Mutating an antibody Fv against a Hyphomicrobiales toxin

The target is a toxin from Hyphomicrobiales, possibly just one domain of it: MASANGRLFWSPDAEEDLISAWLYGASEWSPIVADEHLHLLWRTARRLLDHSELGKARDELAPGVRSLPADPHMIFYRIENANIQIVRVLHQREDIDGIFH

The starting heavy and light chains, each numbered sequentially: VH: EVQLVESGGGVVQPGRSLRLSCAASGFTISRRQMHWVRQAPGKGLEWVAVILSDGNQKYYADSVKGRFTISRDNSKSTLYLQMNNLRAEDTAVYYCARANIVVREDPPLLGTYLAYWGQGTLVTVSS VL: QSVLTQPPSVSAAPGQKVTISCSGSSSNSRGIVISWYQQLPGTAPKLLIYDNNKRPSGIPDRFSGSKSGTSATLGITGLQTGDEADYYCGTSDLRYMREVFGGGTKLTVL

This is the structural model for those sequences.
Amino acid sequence: MASANGRLFWSPDAEEDLISAWLYGASEWSPIVADEHLHLLWRTARRLLDHSELGKARDELAPGVRSLPADPHMIFYRIENANIQIVRVLHQREDIDGIFH
Amino acid sequence: EVQLVESGGGVVQPGRSLRLSCAASGFTISRRQMHWVRQAPGKGLEWVAVILSDGNQKYYADSVKGRFTISRDNSKSTLYLQMNNLRAEDTAVYYCARANIVVREDPPLLGTYLAYWGQGTLVTVSS
Amino acid sequence: QSVLTQPPSVSAAPGQKVTISCSGSSSNSRGIVISWYQQLPGTAPKLLIYDNNKRPSGIPDRFSGSKSGTSATLGITGLQTGDEADYYCGTSDLRYMREVFGGGTKLTVL
């Protein structure tokens, strides 16, 4: 049932980004740390269901995009009605402009 | 809509090389992880290789490591498998496949599955 | 390392129900998701079930999946002669970035 509360959706690109983020954490530290960071990403994204405008507006990247840090990554999302659409999850050192364009 | 078409199979002698191609359409190949899976005659499925969406991270089955190389050409929307130093046990139908991701939130879990498959191309390694 | 074990064959009459099991090793039980693939004679494998129990578009609901612990089951009801195929379970192992398949199960419709 669609609730009065919005839902969190991950785009296919964001799903691939999660794989990359996990592998980065596992290679730089350990699988345990990578799992902990994955939990941080999930908790950070879920906060947007209650506080959808918590992230910084980033219309220069694409219309309606906002960003929210989850170090060392950034969560990029859009608000669509009551729903949160996660567009990308990118490492802070990536060429964010090149990826969006 | 998504289509994968393998080519480049054939009969080759042991020790020789062969390059397989997989033409992809209906999606952006540079944004998805792509796999090769093979099936020897009368046998089950054997995973061979993966190239991740970044195009740099590549992983191989132990049976082919050091001999096979997965790659892609984004401008041609084509996945490749370079097979060097072929052996009789490499005889198989080779499939390319595109993976999709399973994302679960509580507890967090990532998994993959092979959502789209090509028709396969036969490689026969014989004297 | 993940290992998936399937029976080599199963059979049942048209119209009946059959189940195909897929058992994993205990070393790979954490967070495993199972997929199922159908391979009709002379054709490529096709995704049948993903994420343990979900059907992609175009797969009829007489195909079902379930998972309990390290065991997964594919169920097929209303068997048709066209269901004669090999069925493979599969899982991914993120730590080693590879896919693992069971040995396959040949379904015969008698």
């Amino acid at each position: 049932m669609a609730s009065a509360n919005g839902r969190l959706f991950w785009s296919p690109d964001a799903e691939e980004d999660l794989i990359s983020a996990w592998l980065y954490g596992a290679s730089e530290w350990s699988p345990i740390v990578a799992d902990e960071h994955l939990h941080l990403l999930w908790r950070t994204a879920r906060r947007l269901l209650d506080h959808s405008e918590l992230g910084k507006a980033r219309d220069e990247l694409a219309p309606g995009v906002r960003s929210l840090p989850a170090d060392p990554h950034m969560i990029f999302y859009r608000i669509e009605n009551a729903n949160i659409q996660i567009v990308r999850v990118l490492h802070q050192r990536e060429d964010i402009d090149g990826i969006f364009h | 809509e998504v289509q994968l078409v393998e080519s480049g199979g054939g009969v080759v002698q042991p020790g020789r090389s062969l390059r397989l191609s997989c033409a992809a359409s209906g999606f952006t190949i540079s944004r998805r992880q792509m796999h090769w899976v093979r099936q020897a005659p009368g046998k089950g499925l054997e995973w061979v290789a993966v190239i991740l969406s970044d195009g740099n991270q590549k992983y191989y089955a132990d049976s082919v490591k050091g001999r096979f190389t997965i790659s892609r050409d984004n401008s041609k929307s084509t996945l490749y498998l370079q097979m060097n130093n072929l052996r009789a046990e490499d005889t198989a139908v080779y499939y390319c496949a595109r993976a999709n991701i399973v994302v679960r939130e509580d507890p967090p879990l990532l998994g993959t599955y092979l959502a789209y498959w090509g028709q396969g191309t036969l490689v026969t390694v014989s004297s | 390392q993940s290992v998936l074990t399937q029976p080599p064959s199963v059979s049942a009459a048209p119209g009946q129900k059959v189940t195909i099991s897929c058992s994993g090793s205990s070393s790979n039980s954490r967070g495993i998701v199972i997929s199922w693939y159908q391979q009709l004679p002379g054709t490529a494998p096709k995704l049948l079930i993903y994420d343990n129990n979900k059907r992609p578009s175009g797969i009829p609901d007489r195909f079902s999946g379930s998972k309990s612990g390290t065991s997964a089951t594919l169920g097929i009801t209303g068997l048709q002669t066209g269901d004669e195929a090999d069925y493979y379970c599969g899982t991914s192992d993120l730590r080693y970035m590879r896919e693992v398949f069971g040995g396959g199960t040949k379904l015969t419709v008698l």

Nothing here is measured; every structure and every effect on binding is a computed prediction.

Candidate 1. Is heavy Q33T, in CDR-H1, predicted to bind better or worse than the starting design? Result: Better. Heavy Gln33 rests against target Glu16, whereas threonine hydrogen-bonds to it, partly through the backbone. The shorter side chain may fit more closely here, though the hydrogen bonds need not be the reason. This becomes the current lead.

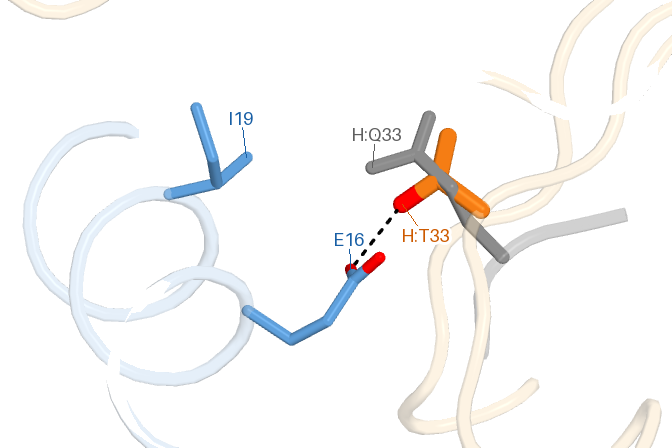
Heavy Q33T beside target Glu16 and Ile19, with the old side chain gray, the new one orange and target residues blue. Each close-up shows one of several predicted models, with close polar atoms joined by dashes; the text goes by what most predictions agree on, which may be fewer bonds.

Candidate 2. Does heavy T33I leave predicted affinity intact? Result: Yes, so the lead stays. Isoleucine trades the hydrogen bonds to target Glu16 for packing, and heavy Ser53 now hydrogen-bonds to that glutamate, perhaps compensating. A hydroxyl at position 33 appears dispensable.

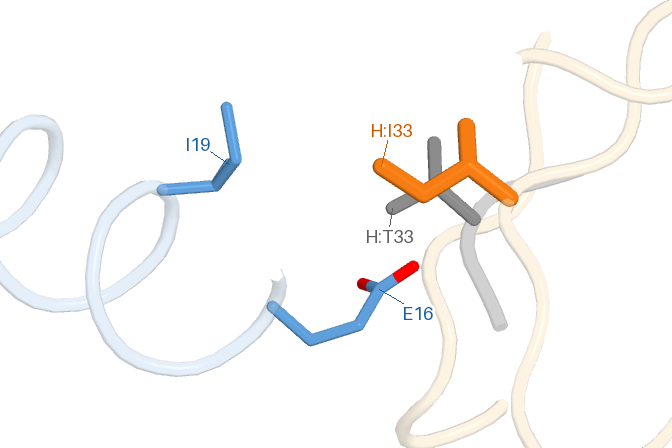
Heavy T33I with target Glu16 and Ile19.

Candidate 3. With light I32Y, in CDR-L1, would the modelled complex be more or less stable? Result: About equally stable. Neither side chain keeps hold of the target, which probably explains the indifference.

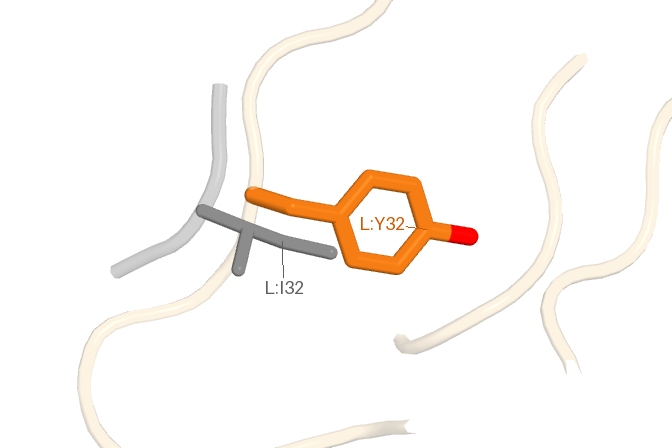
Light I32Y, with no target residue near enough to draw.

Candidate 4. Can I order heavy D54E, Y59F and E105L together without expecting to lose binding? Result: Yes, predicted binding holds steady. In CDR-H2, Glu54 reaches a salt bridge with target Arg88, and Phe59 firms up a faint contact with target Leu23. In CDR-H3, Leu105 gives up glutamate's hydrogen bond to target Trp10 and salt bridge to Arg46, lying against Trp42 and Arg46 instead. Gains and losses may cancel.

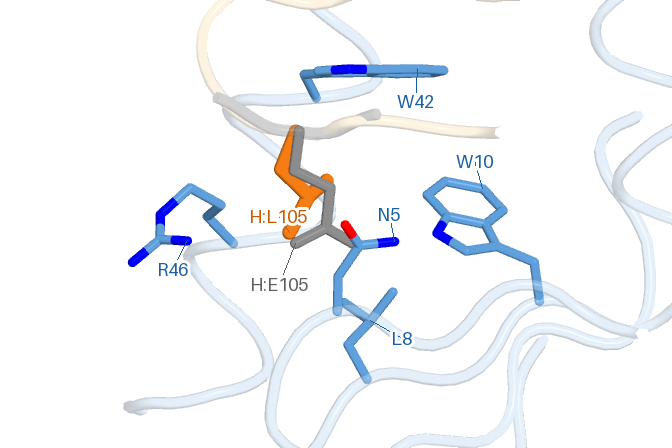
Heavy E105L with target Asn5, Leu8, Trp10, Trp42 and Arg46.

Candidate 5. Would a variant with heavy D106E and light R95E outcompete the current lead? Result: Plausibly not; they are predicted to be evenly matched. Heavy Glu106 forms a salt bridge with target Arg46 that the shorter aspartate lacks. Light Glu95, in CDR-L3, settles against target Pro31, which arginine only grazes. The added contacts bring no evident advantage.

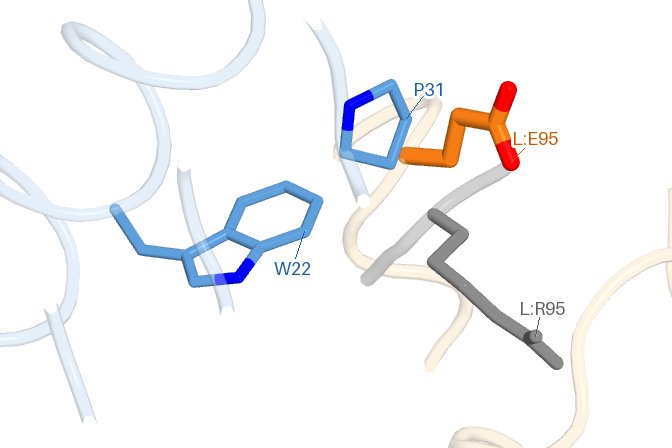
Light R95E with target Trp22 and Pro31.

Candidate 6. True or false: heavy R31W, I101N and L110Y together are predicted to favor binding. Result: False; they strongly disfavor it. Heavy Trp31 loses arginine's salt bridge to target Asp13. In CDR-H3, Asn101 hydrogen-bonds to target Glu16 but loses isoleucine's contact with Glu15. Heavy Tyr110 keeps leucine's contacts with target Leu18, Ile19 and Leu38 and hydrogen-bonds to Trp42, while heavy Val103 loses target Trp10 and Leu18. The new polar bonds may not repay the lost charge pairing and packing.

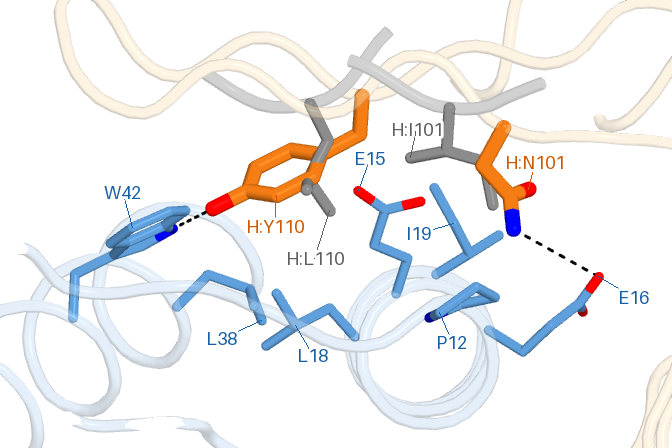
Heavy L110Y and I101N with target Pro12, Glu15, Glu16, Leu18, Ile19, Leu38 and Trp42.

Candidate 7. Do heavy R32T, E105Q and L110T leave modelled binding better or worse? Result: Far worse. The antibody docks differently, without the salt bridges from heavy Arg32 to target Asp13 and heavy Glu105 to target Arg46. Heavy Thr110 leaves leucine's hydrophobic patch for target Trp22 and Asp35. Losing charges and nonpolar bulk together is a plausible cause.

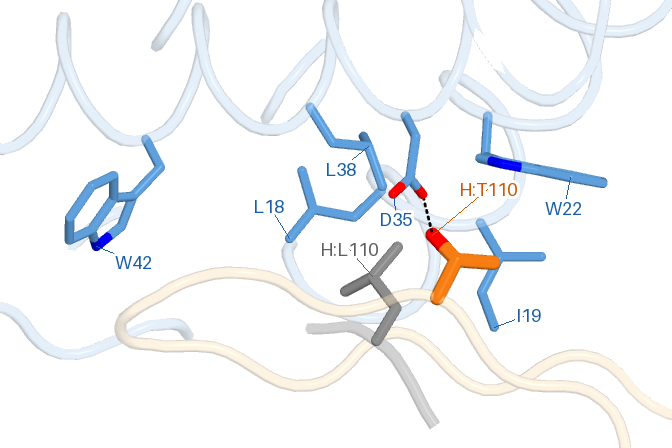
Heavy L110T with target Leu18, Ile19, Trp22, Asp35, Leu38 and Trp42.

Candidate 8. Does predicted affinity survive heavy L52F, R104L and L110N? Result: No, it drops sharply. Heavy Phe52 touches target Ile19 and Leu23 just as leucine does, but heavy Leu104 loses a backbone hydrogen bond to target Trp42, and heavy Asn110 makes no lasting contact. A small amide probably suits the hydrophobic patch poorly, though it is not tested alone.

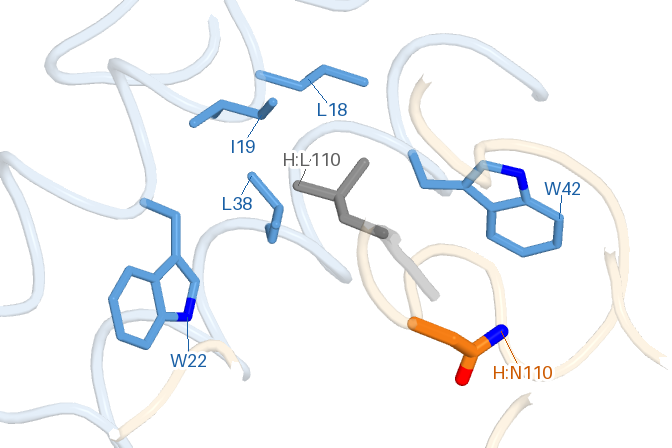
Heavy L110N with target Leu18, Ile19, Trp22, Leu38 and Trp42.

Candidate 9. If heavy T33N and R104T go in, is the modelled complex more or less stable? Result: Much less stable. Heavy Asn33 lets go of target Glu16 and merely brushes Ile19, while heavy Thr104 loses the backbone bond to target Trp42. Heavy Ser53 also leaves Glu16, so a weakened grip on that glutamate may contribute.

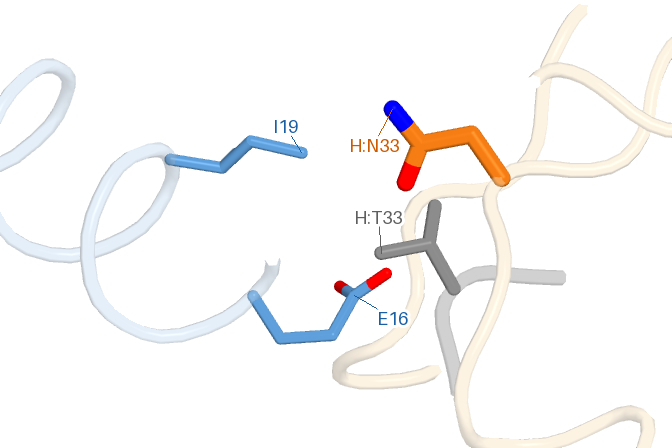
Heavy T33N with target Glu16 and Ile19.

Candidate 10. Can I order heavy Q57D, Y59V and L110Y and expect to keep binding? Result: No, predicted binding drops. In CDR-H2, Asp57 moves closer to target Leu23 and Val59 loses touch with it. The pose shifts, heavy Tyr110 disengages from the hydrophobic patch, and heavy Val103 loses target Leu18 and Trp42. Poorer CDR-H3 packing may be responsible.

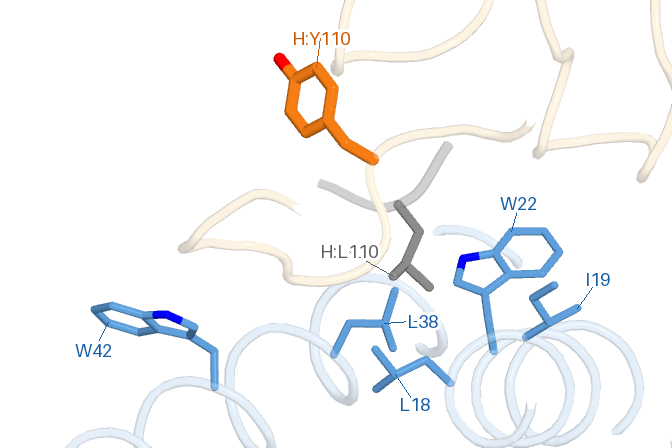
Heavy L110Y with target Leu18, Ile19, Trp22, Leu38 and Trp42.

Candidate 11. Would heavy T33L with R104Q outcompete the current lead? Result: Plausibly not; the prediction is about even. Like isoleucine, heavy Leu33 leans on target Glu16 while heavy Ser53 supplies a hydrogen bond. Heavy Gln104 loses the backbone bond to target Trp42, so that loss alone is unlikely to explain candidates 8 and 9.

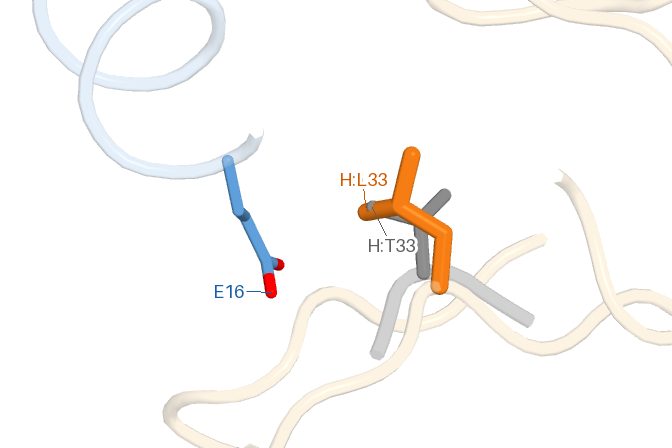
Heavy T33L with target Glu16.

Candidate 12. True or false: heavy V103Y with light R95G would favor binding in the model. Result: False; the pair disfavors it. Heavy Val103 nestles among target Trp10, Glu15, Leu18 and Trp42. Tyrosine, perhaps too large for that space, keeps Trp42 but turns to Leu38 and hydrogen-bonds to His39. Light Gly95 gives up only a faint contact with target Pro31, making the tyrosine the likelier cause.

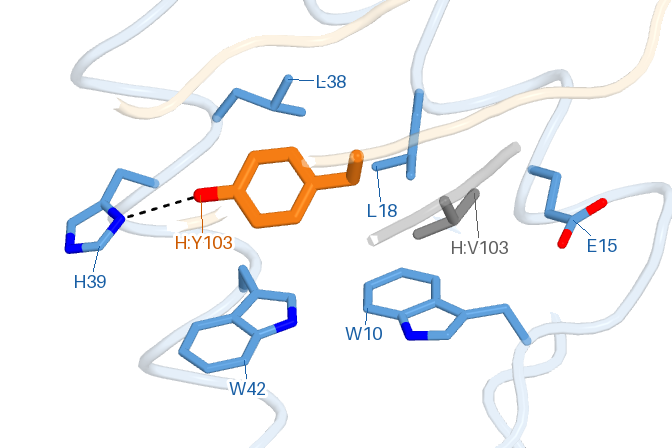
Heavy V103Y with target Trp10, Glu15, Leu18, Leu38, His39 and Trp42.

Candidate 13. Is binding predicted to be better or worse with heavy T33I, I101H and V103A? Result: Far worse. No reliable pose emerges, so new contacts cannot be read. Since T33I alone is tolerated, suspicion falls on CDR-H3, where histidine replaces the isoleucine lying along target Glu15, Glu16 and Ile19, and alanine may underfill valine's space.

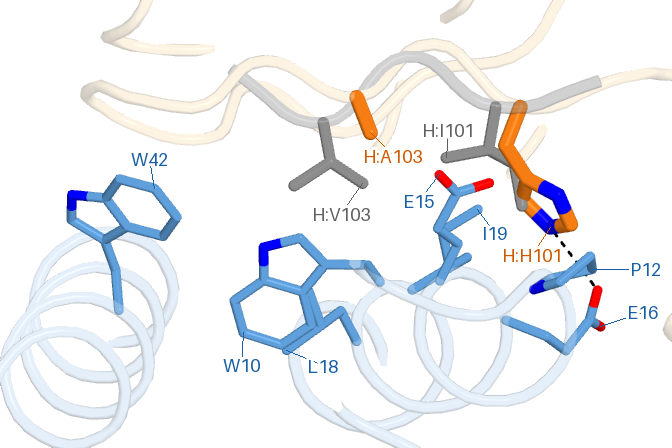
Heavy I101H and V103A with target Trp10, Pro12, Glu15, Glu16, Leu18, Ile19 and Trp42.

Candidate 14. Does heavy L52N, in CDR-H2, leave computed affinity intact? Result: No, it drops. Leucine covers target Ile19 and Leu23, whereas asparagine hydrogen-bonds to Ser20. In this setting, the polar bond seems a poor exchange for nonpolar contact.

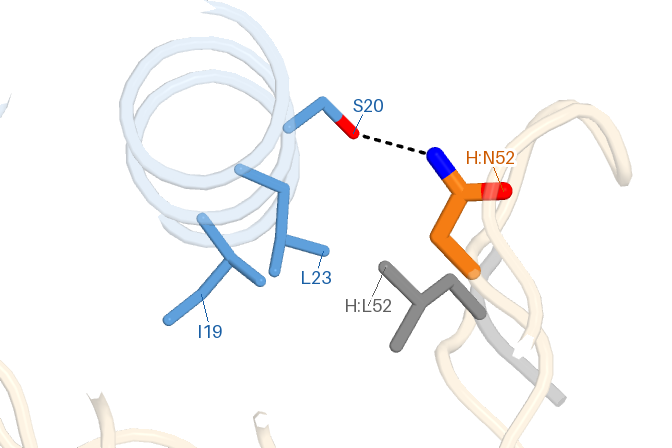
Heavy L52N with target Ile19, Ser20 and Leu23.

Candidate 15. Would heavy S53D and L110F make the modelled complex more or less stable? Result: Much less stable. The antibody finds no dependable pose, leaving no contacts to explain why. Heavy Ser53 sits against target Glu16, so an aspartate there could be repelled; the phenylalanine's effect cannot be separated out.

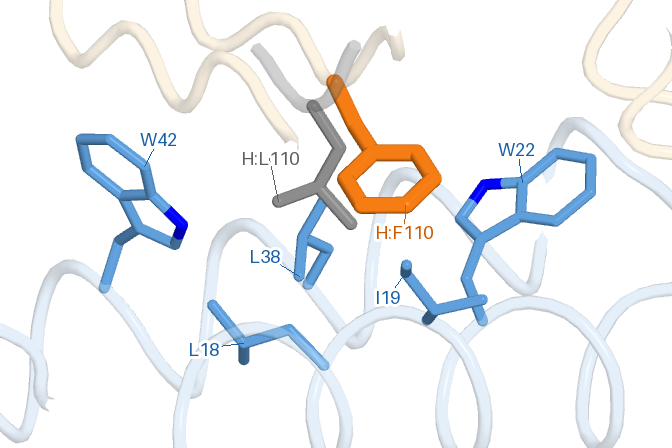
Heavy L110F with target Leu18, Ile19, Trp22, Leu38 and Trp42.

Candidate 16. Can I order heavy D106E with light I32D and M97G without expecting a loss? Result: Yes, predicted binding improves. Heavy 106 and light 32 make no lasting target contact before or after, and light Gly97, in CDR-L3, gives up most of methionine's contact with target Leu23. Heavy Gln57 now lies against target Tyr24 and hydrogen-bonds to the backbone of Ser20 and Tyr24. Those contacts also appear in candidate 6, so they do not settle the cause. All three mutations join the current lead.

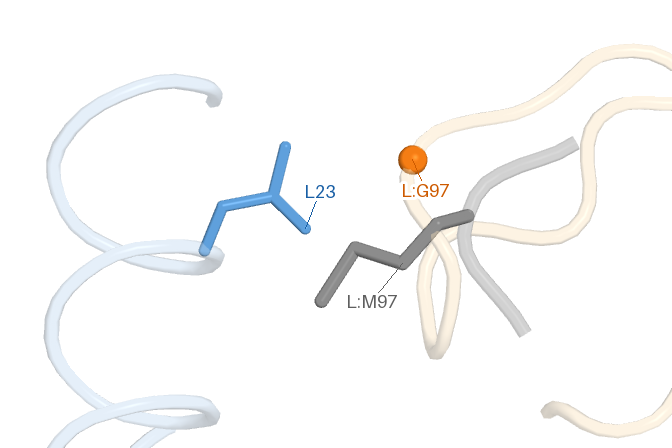
Light M97G with target Leu23.

Candidate 17. Would adding heavy L52N and L110F outcompete this new lead? Result: Yes, it is predicted to. The pose shifts: heavy Phe110 keeps target Leu38 and Trp42, gains His39, and leaves Leu18, Ile19 and Trp22. Heavy Asn52 only skims target Ser20 and Leu23, but heavy Val50 takes up Leu23, Thr33 reaches target Ile19, and Gln57 hydrogen-bonds to target Ser27. Both mutations appear in earlier losses, so their value probably depends on each other or on the changed background. Both are kept.

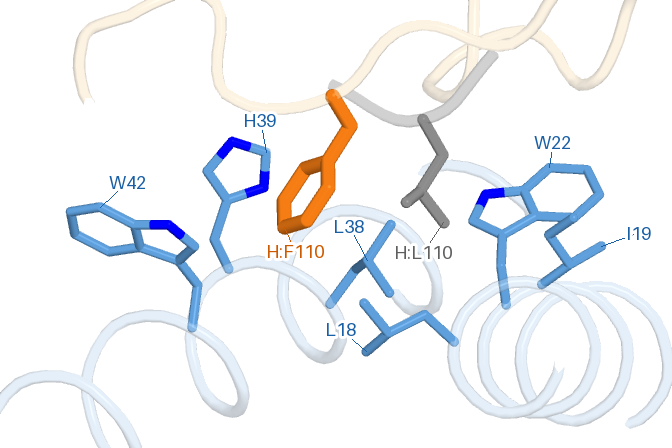
Heavy L110F with target Leu18, Ile19, Trp22, Leu38, His39 and Trp42.

Candidate 17 is the best design overall, predicted to bind far better than the start and with a confidently modelled interface. It carries heavy Q33T, L52N, D106E and L110F, and light I32D and M97G: VH: EVQLVESGGGVVQPGRSLRLSCAASGFTISRRTMHWVRQAPGKGLEWVAVINSDGNQKYYADSVKGRFTISRDNSKSTLYLQMNNLRAEDTAVYYCARANIVVREEPPLFGTYLAYWGQGTLVTVSS VL: QSVLTQPPSVSAAPGQKVTISCSGSSSNSRGDVISWYQQLPGTAPKLLIYDNNKRPSGIPDRFSGSKSGTSATLGITGLQTGDEADYYCGTSDLRYGREVFGGGTKLTVL

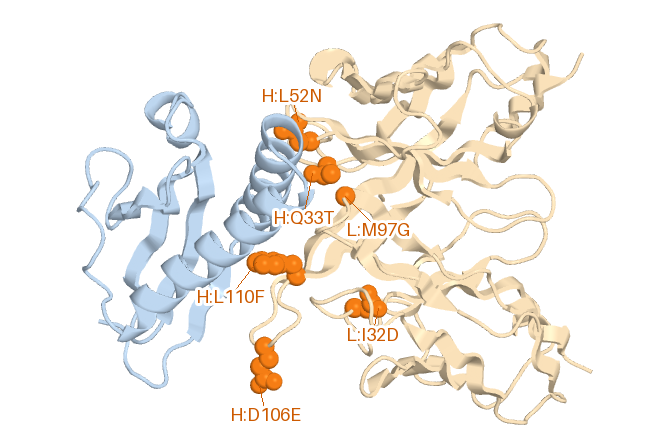
The whole final complex, target pale blue and antibody pale orange, with side chains that differ from the start as orange spheres.

The predictions favor nonpolar CDR-H3 side chains against this largely helical surface: heavy Ile101 at target Glu15 and Ile19, a compact Val103 at target Trp10, and Leu109 and Phe110 at target His39 and Trp42. Heavy 110 takes leucine or, in the final setting, phenylalanine. At target Glu16, heavy 33 suits threonine and tolerates isoleucine or leucine. Heavy Val50 and Gln57 cover target Leu23, while heavy Tyr59 and light Leu94 meet target Trp22.

Opposite charges complete the final model, pairing heavy Arg31 with target Asp13, heavy Glu105 with target Arg7, and light Arg30 and Arg95 with target Asp35. Extra salt bridges do not guarantee a predicted gain.

The predictions argue against polar residues at heavy 101 and 110, tyrosine or alanine at 103, asparagine at 33 and aspartate at 53, though each is seen only alongside other mutations. Asparagine at heavy 52 is favored only in the final combination, where other residues cover target Ile19 and Leu23.